Designing a nanobody against a Haladaptatus DUF7718 protein

The target is a DUF7718 domain-containing protein from Haladaptatus, or possibly one domain of it.

Target sequence: MAGPQNFEDNLGTWRGRTYLMAVRGTPDYFDPDDFSVNVYYKDAATESSIDIARVDTSHGYTHMDRLFRDPKDKKPVDWDIWEAIDHFEEYWPRYAKQFEKSWG

Starting nanobody: QVQLQESGGGLVQPGGSLRLSCAASGSGFRIYATGWYRQAPGKQREQVATIVHHDHTNYADSVKGRFTISRDNAKNTVYLQMNSLKPEDTAVYYCNAVIKAPNGKTEESWGQGTQVTVSS

In silico complex, binder last:
Amino acid sequence: MAGPQNFEDNLGTWRGRTYLMAVRGTPDYFDPDDFSVNVYYKDAATESSIDIARVDTSHGYTHMDRLFRDPKDKKPVDWDIWEAIDHFEEYWPRYAKQFEKSWG
Amino acid sequence: QVQLQESGGGLVQPGGSLRLSCAASGSGFRIYATGWYRQAPGKQREQVATIVHHDHTNYADSVKGRFTISRDNAKNTVYLQMNSLKPEDTAVYYCNAVIKAPNGKTEESWGQGTQVTVSS
Repeated sequence: MAGPQNFEDNLGTWRGRTYLMAVRGTPDYFDPDDFSVNVYYKDAATESSIDIARVDTSHGYTHMDRLFRDPKDKKPVDWDIWEAIDHFEEYWPRYAKQFEKSWG
Repeated sequence: QVQLQESGGGLVQPGGSLRLSCAASGSGFRIYATGWYRQAPGKQREQVATIVHHDHTNYADSVKGRFTISRDNAKNTVYLQMNSLKPEDTAVYYCNAVIKAPNGKTEESWGQGTQVTVSS
């Protein structure tokens, strides 16, 4: 069984945090049966990863999660892996701002 | 519509090298990713090498260290440099592109293929 393929991109820096996008597709990310696209940052002091938002195919459908909210708050989306990537590349700062407001 | 044209295939001795090219043409599209695939007679098509935007690459285990995928964005062309070729590399090689079409949806395009034959 082929394992998943992964890559990670640097989305940018906002208010001292560097936001990353981790992409995983099974069996590969070209035309995956299952995928996830996860936006997160690494805390410089602890080196812990803090997840902000994710699109994935768990639970039998494609959904977007804002990981600072209630886990039951899953928004269904009609996106493939590339559309999810494109969405986060364009809009990641909005999710970073929402995350900061939820903590503050 | 995106059209892909492969070139660079041919007959080569074991241990030799070839460089395949996949030139993309058309308008109103953006390429998310390009891949090289190959299919030998009687076998399933297999992914050989991929390159995504930001130049992240992946390779099949059978070609790691011997093949290199690269991209020239100015020419809308992706290359597969194949070194240390073996008879097992004999196949028709296809390029595939995953694109963002003008309507914002993902589309897939395949080239016609180019034959690579490695024979002593």

The site on the target includes a helix (W82, E83, I85, D86, E89), a strand (Q5 to D9) and loops bearing Y29, F30 and D80. Numbering runs sequentially along each chain and follows no antibody scheme. Every swap is made in the binder. All structures and binding effects here are computed, and none comes from an experiment.

1. What do Y32M, T34L and H56F do together? In the binder's CDR1, Y32 rests on target W82 and D86, and T34 grazes target F30. In CDR2, H56 lies against target F7 and Y29 and hydrogen-bonds to the N6 backbone. Prediction: Predicted affinity falls sharply, and no reliable pose emerges. Phenylalanine cannot make histidine's hydrogen bond, and methionine offers W82 no ring, so either loss may contribute.

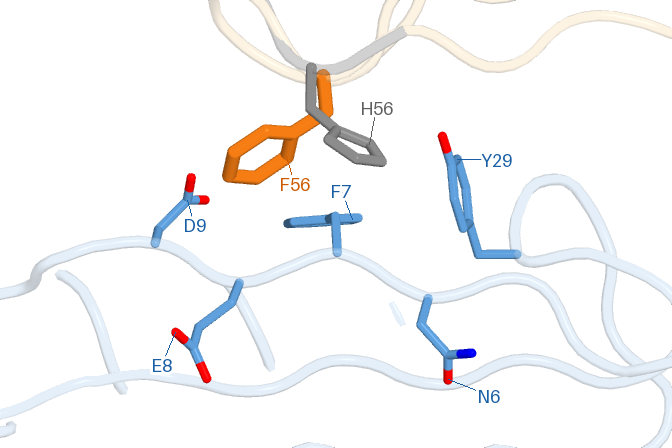
H56F laid onto the earlier pose near target N6, F7 and Y29, with the old side chain gray, the new orange and the target blue. Throughout, dashed lines are the polar contacts of just the one model drawn; the text counts only contacts that most of the models share.

2. How do the CDR3 swaps V98Y and T106K fare? V98 sits against target F30 and W82, while T106 hydrogen-bonds to target D80. Prediction: There is a steep fall in predicted affinity, with no dependable pose. Two longer side chains may crowd this patch, even though lysine's charge complements D80.

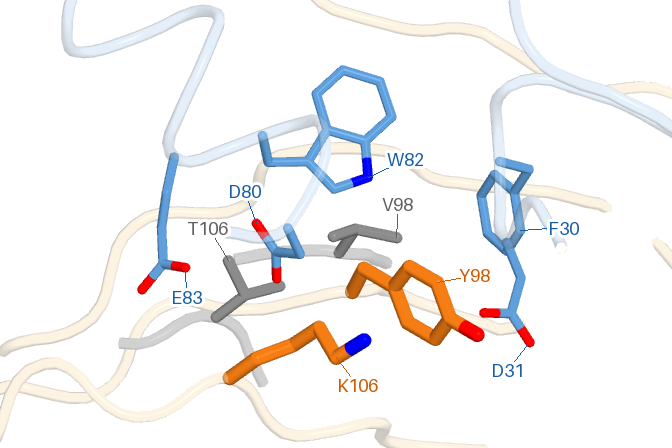
V98Y and T106K beside target F30, D80 and W82.

3. What follows from Y32H, T34D and H53D? Y32 contacts target W82 and D86, T34 brushes target F30, and H53 in CDR2 hydrogen-bonds to target E89. Prediction: Predicted affinity falls, and the binder shifts. H32 hydrogen-bonds to target R94, D34 forms salt bridges with target R94 and K97, and D53 meets target H87 and Y91. Contacts with target Q5 and D9 disappear. The added acids plausibly steer the binder from an acidic surface toward basic residues.

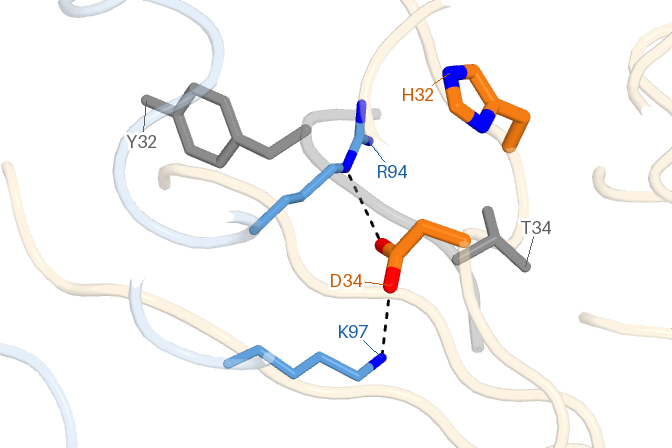
Y32H and T34D near target R94 and K97, with the old binder laid onto the new pose.

4. What about R30K, G104Q and T106P? R30 in CDR1 forms a salt bridge with target D86, G104 in CDR3 skims target E83, and T106 bonds to target D80. Prediction: The pose moves and predicted affinity falls. K30 keeps the bridge, Q104 finds no steady partner, and P106 leans on target W82. Proline has no hydroxyl to offer D80, which may help explain the decline.

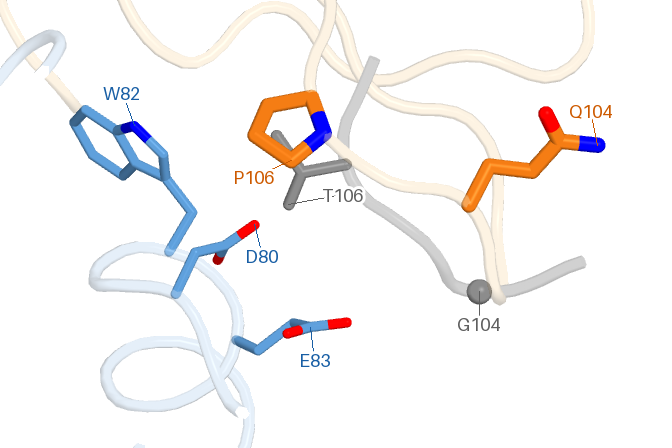
G104Q and T106P beside target D80, W82 and E83.

5. How does the design respond to Y32D, N58S and N96G? Y32 lies on target W82 and D86, N58 in CDR2 touches target Q5 and hydrogen-bonds to Y29, and N96 in CDR3 just reaches target F30. Prediction: Predicted affinity falls a long way, leaving the pose uncertain. Aspartate may repel D86, and serine may be too short to reach Y29.

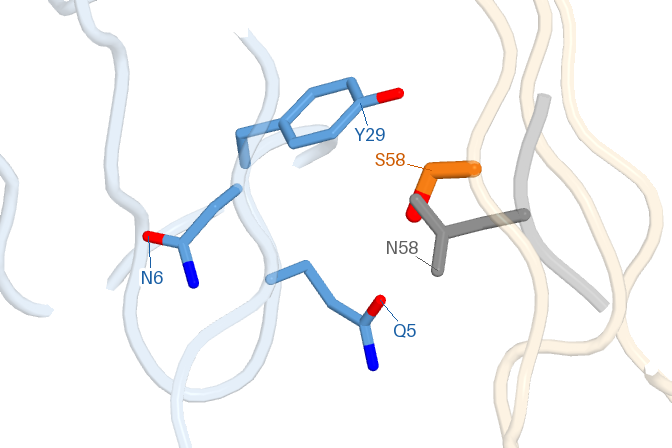
N58S near target Q5, N6 and Y29.

6. What happens with V52F, H53D and K105T? V52 in CDR2 nestles among target F7, Y29 and W82, H53 bonds to target E89, and K105 in CDR3 grazes target D78 and E83. Prediction: Predicted affinity falls heavily, without a convincing pose. Phenylalanine may overfill the space between the rings, while aspartate would face a like charge in E89.

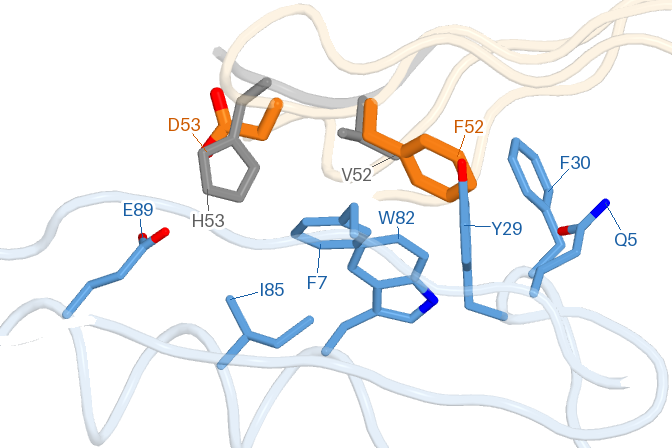
V52F and H53D laid onto the earlier pose near target F7, Y29, W82 and E89.

7. What comes of T34H, V98F and T106V? T34 brushes target F30, V98 contacts target F30 and W82, and T106 bonds to target D80. Prediction: Predicted affinity holds about level, and the swaps are not kept. H34 still only brushes F30, and F98 adds contact with target D31. V106 lies against target D80, W82 and E83, bonding to E83 through its own backbone. These gains may be offset by losing the D80 bond and contacts with target Q5.

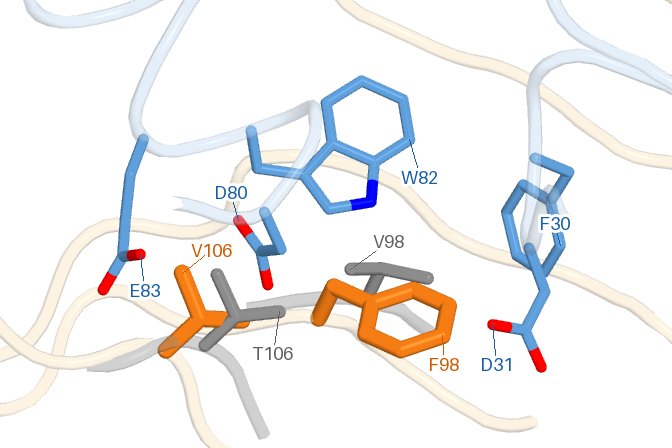
V98F and T106V among target F30, D31, D80, W82 and E83.

8. Where do Y32E and G35N lead? Y32 rests on target W82 and D86, and G35 in CDR1 lightly touches target F30. Prediction: Predicted affinity falls steeply, and the binder cannot be placed reliably. Glutamate probably repels D86, and asparagine may not fit where glycine sits.

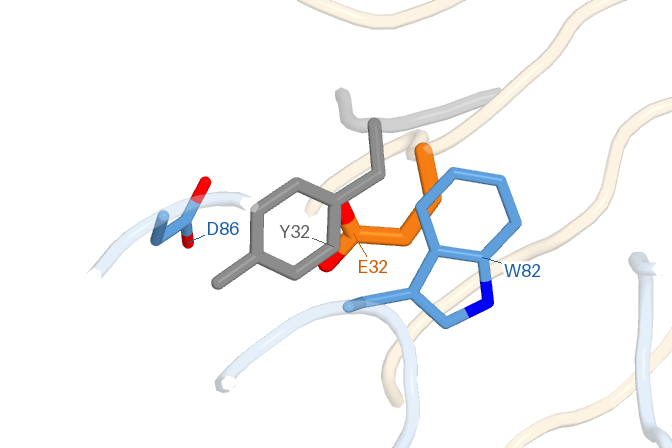
Y32E beside target W82 and D86.

9. What is the effect of R30K, H54N and T106P? R30 pairs with target D86, H54 in CDR2 lies against target D9, and T106 bonds to target D80. Prediction: The fall in predicted affinity is large, with no trustworthy pose to explain it. Round 4 also combines R30K with T106P. Proline is the more drastic change, but neither round isolates it.

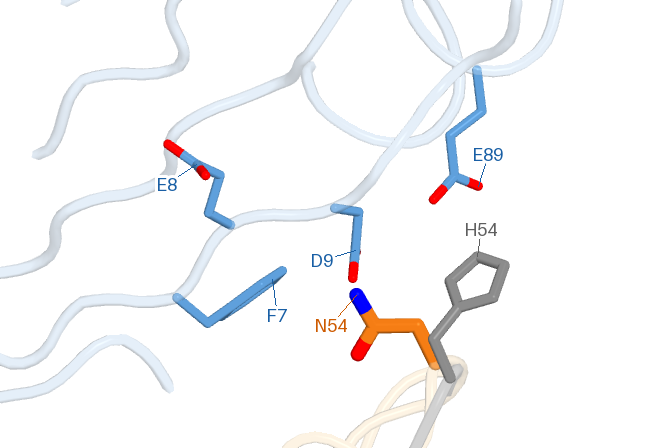
H54N laid onto the earlier pose near target E8 and D9.

10. How do Y32S, A33F and V98P fare? Y32 contacts target W82 and D86, while A33 in CDR1 and V98 both sit against target F30 and W82. Prediction: Predicted affinity falls sharply, and the pose is unresolved. All three swaps alter the surface facing W82, where a lost ring, added bulk or a constrained backbone could each spoil the fit.

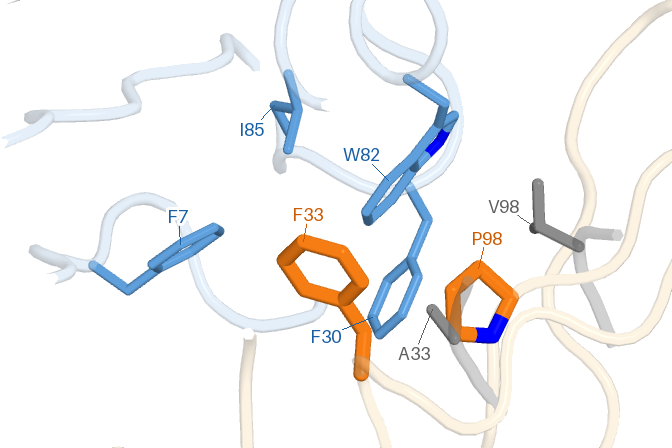
A33F and V98P near target F7, F30, W82 and I85.

11. What do Y32G and H54S bring? Y32 covers part of target W82 and D86, and H54 touches target D9. Prediction: Predicted affinity falls far, with no credible pose. Shrinking both side chains probably removes packing from the target's helix and strand at once.

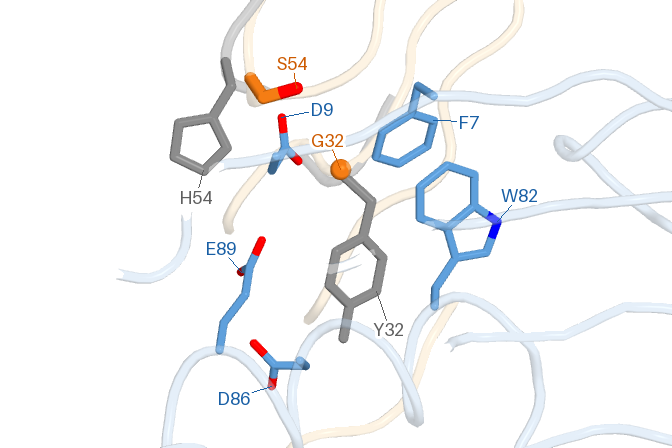
Y32G and H54S laid onto the earlier pose near target D9, W82 and D86.

12. What about R30K, H54N and E108N? R30 pairs with target D86, H54 touches target D9, and E108 in CDR3 has no steady partner. Prediction: Predicted affinity rises, and all three swaps carry forward in the best design so far. K30 bridges to target D86 and E89, N54 adds a hydrogen bond to the target's E8 backbone, and N108 grazes target F30. Removing a negative charge may also help against this acidic site. Round 9 shares the first two swaps, so the difference lies in keeping T106, gaining N108, or both.

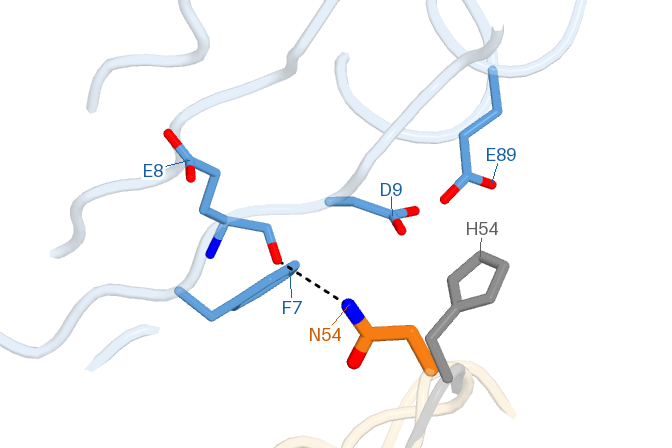
H54N beside target F7, E8 and D9.

13. What follows from K30N, Y32F and N54K? K30 pairs with target D86 and E89, Y32 rests on target W82 and D86, and N54 contacts target E8 and D9. Prediction: Predicted affinity falls. N30 loses the salt bridges, F32 packs much as tyrosine does, and K54 bonds to the target backbone at N10 instead of E8. Binder T50 and H53 also lose their bonds to target Y29 and E89, so lost polar contacts are a likely cause.

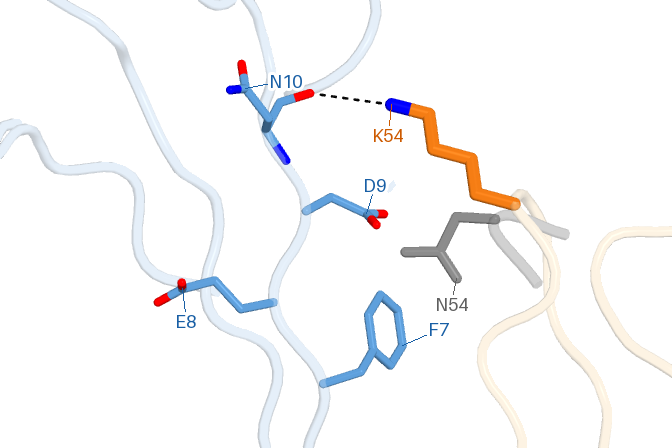
N54K near target E8, D9 and N10.

14. How does the design respond to A33F and Y59L? A33 sits against target F30 and W82, while Y59 in CDR2 makes no lasting target contact. Prediction: Predicted affinity falls steeply, and no clear pose remains. A33F also appears in round 10, suggesting too little room for a ring here, though neither round tests it alone.

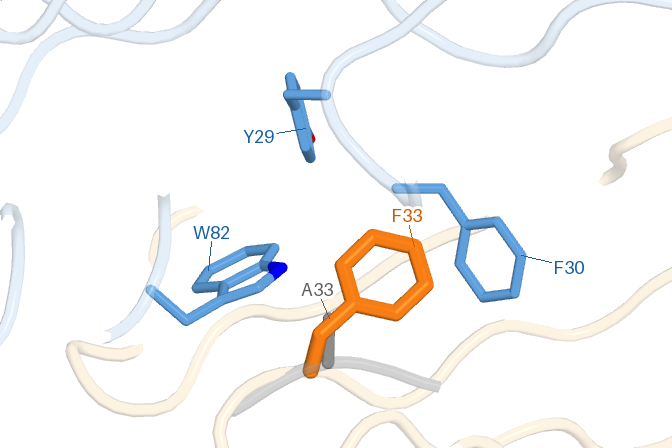
A33F beside target Y29, F30 and W82.

15. What happens with G35A and H53Y? G35 just reaches target F30, and H53 hydrogen-bonds to target E89. Prediction: There is a rise in predicted affinity, and both swaps join the best design so far. A35 settles against F30. Y53 contacts target F7, D9, W82 and I85 and hydrogen-bonds to D9 and E89, although binder V52 loses W82 and binder N54 loses D9. Tyrosine's ring and hydroxyl seem suited to this mixed hydrophobic and acidic patch, but alanine's methyl may share the credit.

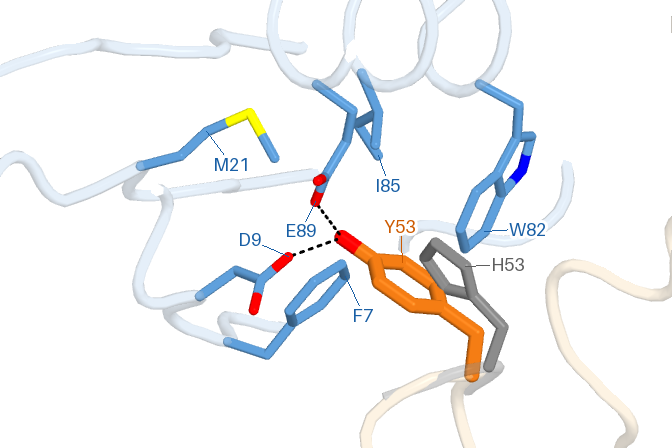
H53Y among target F7, D9, M21, W82, I85 and E89.

16. What comes of N54A and T106Y? N54 bonds to the target's E8 backbone, while T106 bonds to target D80 and touches W82. Prediction: Predicted affinity falls. A54 touches target F7 and D9, and Y106 lies along target W82, E83 and D86, hydrogen-bonding to D86. The new contacts apparently do not repay the lost bonds to E8 and D80.

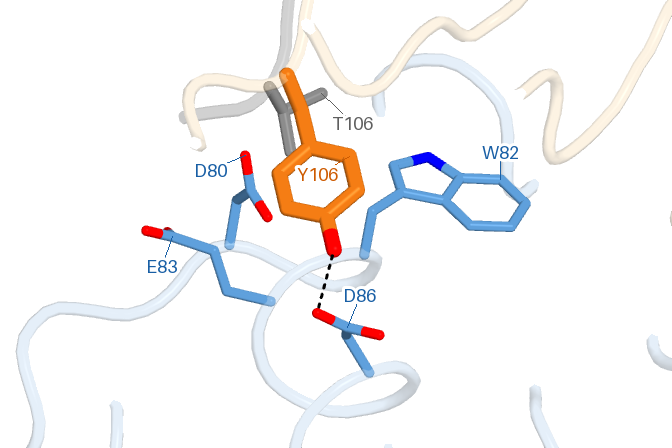
T106Y near target D80, W82, E83 and D86.

17. Where do A35L and V52M lead? A35 rests on target F30, and V52 on target F7 and Y29. Prediction: The result is a fall in predicted affinity. L35 stays on F30, and M52 adds target F30 and W82. However, binder A33 loses W82, and binder Q47 and T50 lose their bonds to target Q5 and Y29. The extra bulk may push neighbouring contacts apart.

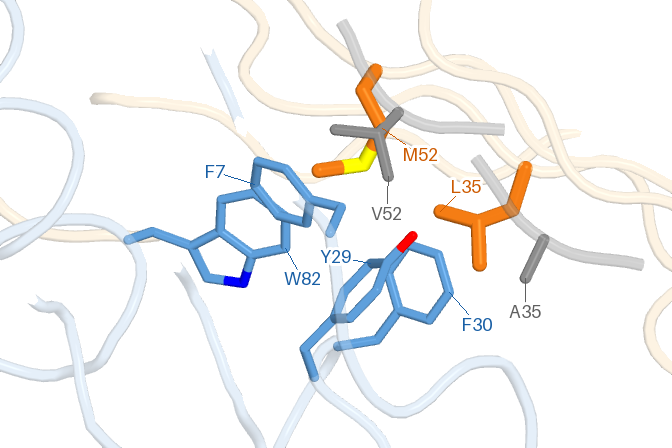
A35L and V52M among target F7, Y29, F30 and W82.

The best design overall comes from round 15 and carries R30K, G35A, H53Y, H54N and E108N. Its predicted affinity is far above the starting design's, and confidence in its modelled interface is moderate.

Final nanobody: QVQLQESGGGLVQPGGSLRLSCAASGSGFKIYATAWYRQAPGKQREQVATIVYNDHTNYADSVKGRFTISRDNAKNTVYLQMNSLKPEDTAVYYCNAVIKAPNGKTENSWGQGTQVTVSS

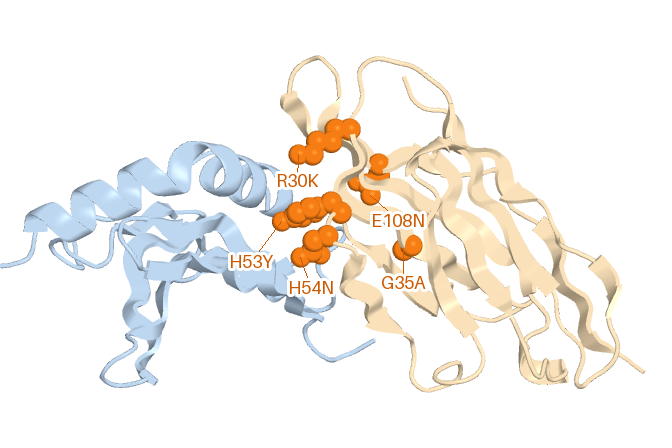
The final complex, with the target pale blue, the binder pale orange and side chains that differ from the start as orange spheres.

What does this target want from a binder? Since the swaps come in groups, preferences at single positions are inferences. The predictions favor compact side chains against target F7, Y29, F30 and W82: alanine at binder positions 33 and 35, and valine at 52 and 98, with phenylalanine tolerated at 98 in one combination. They also favor tyrosine at 32, against W82, and at 53, where it links the target's strand and helix.

Around this core, the predictions favor polar partners: binder N54 and H56 for the strand's backbone, Q47 for target Q5, T50 and N58 for target Y29, T106 for target D80, and K100 for target D86. Lysine at binder position 30 suits the acidic helix, though its salt bridges are not among the final design's main contacts. The predictions disfavor acids at binder positions 32 and 53, proline at 106, and bulk at 33, 35 and 52, where extra packing can come at the cost of existing hydrogen bonds.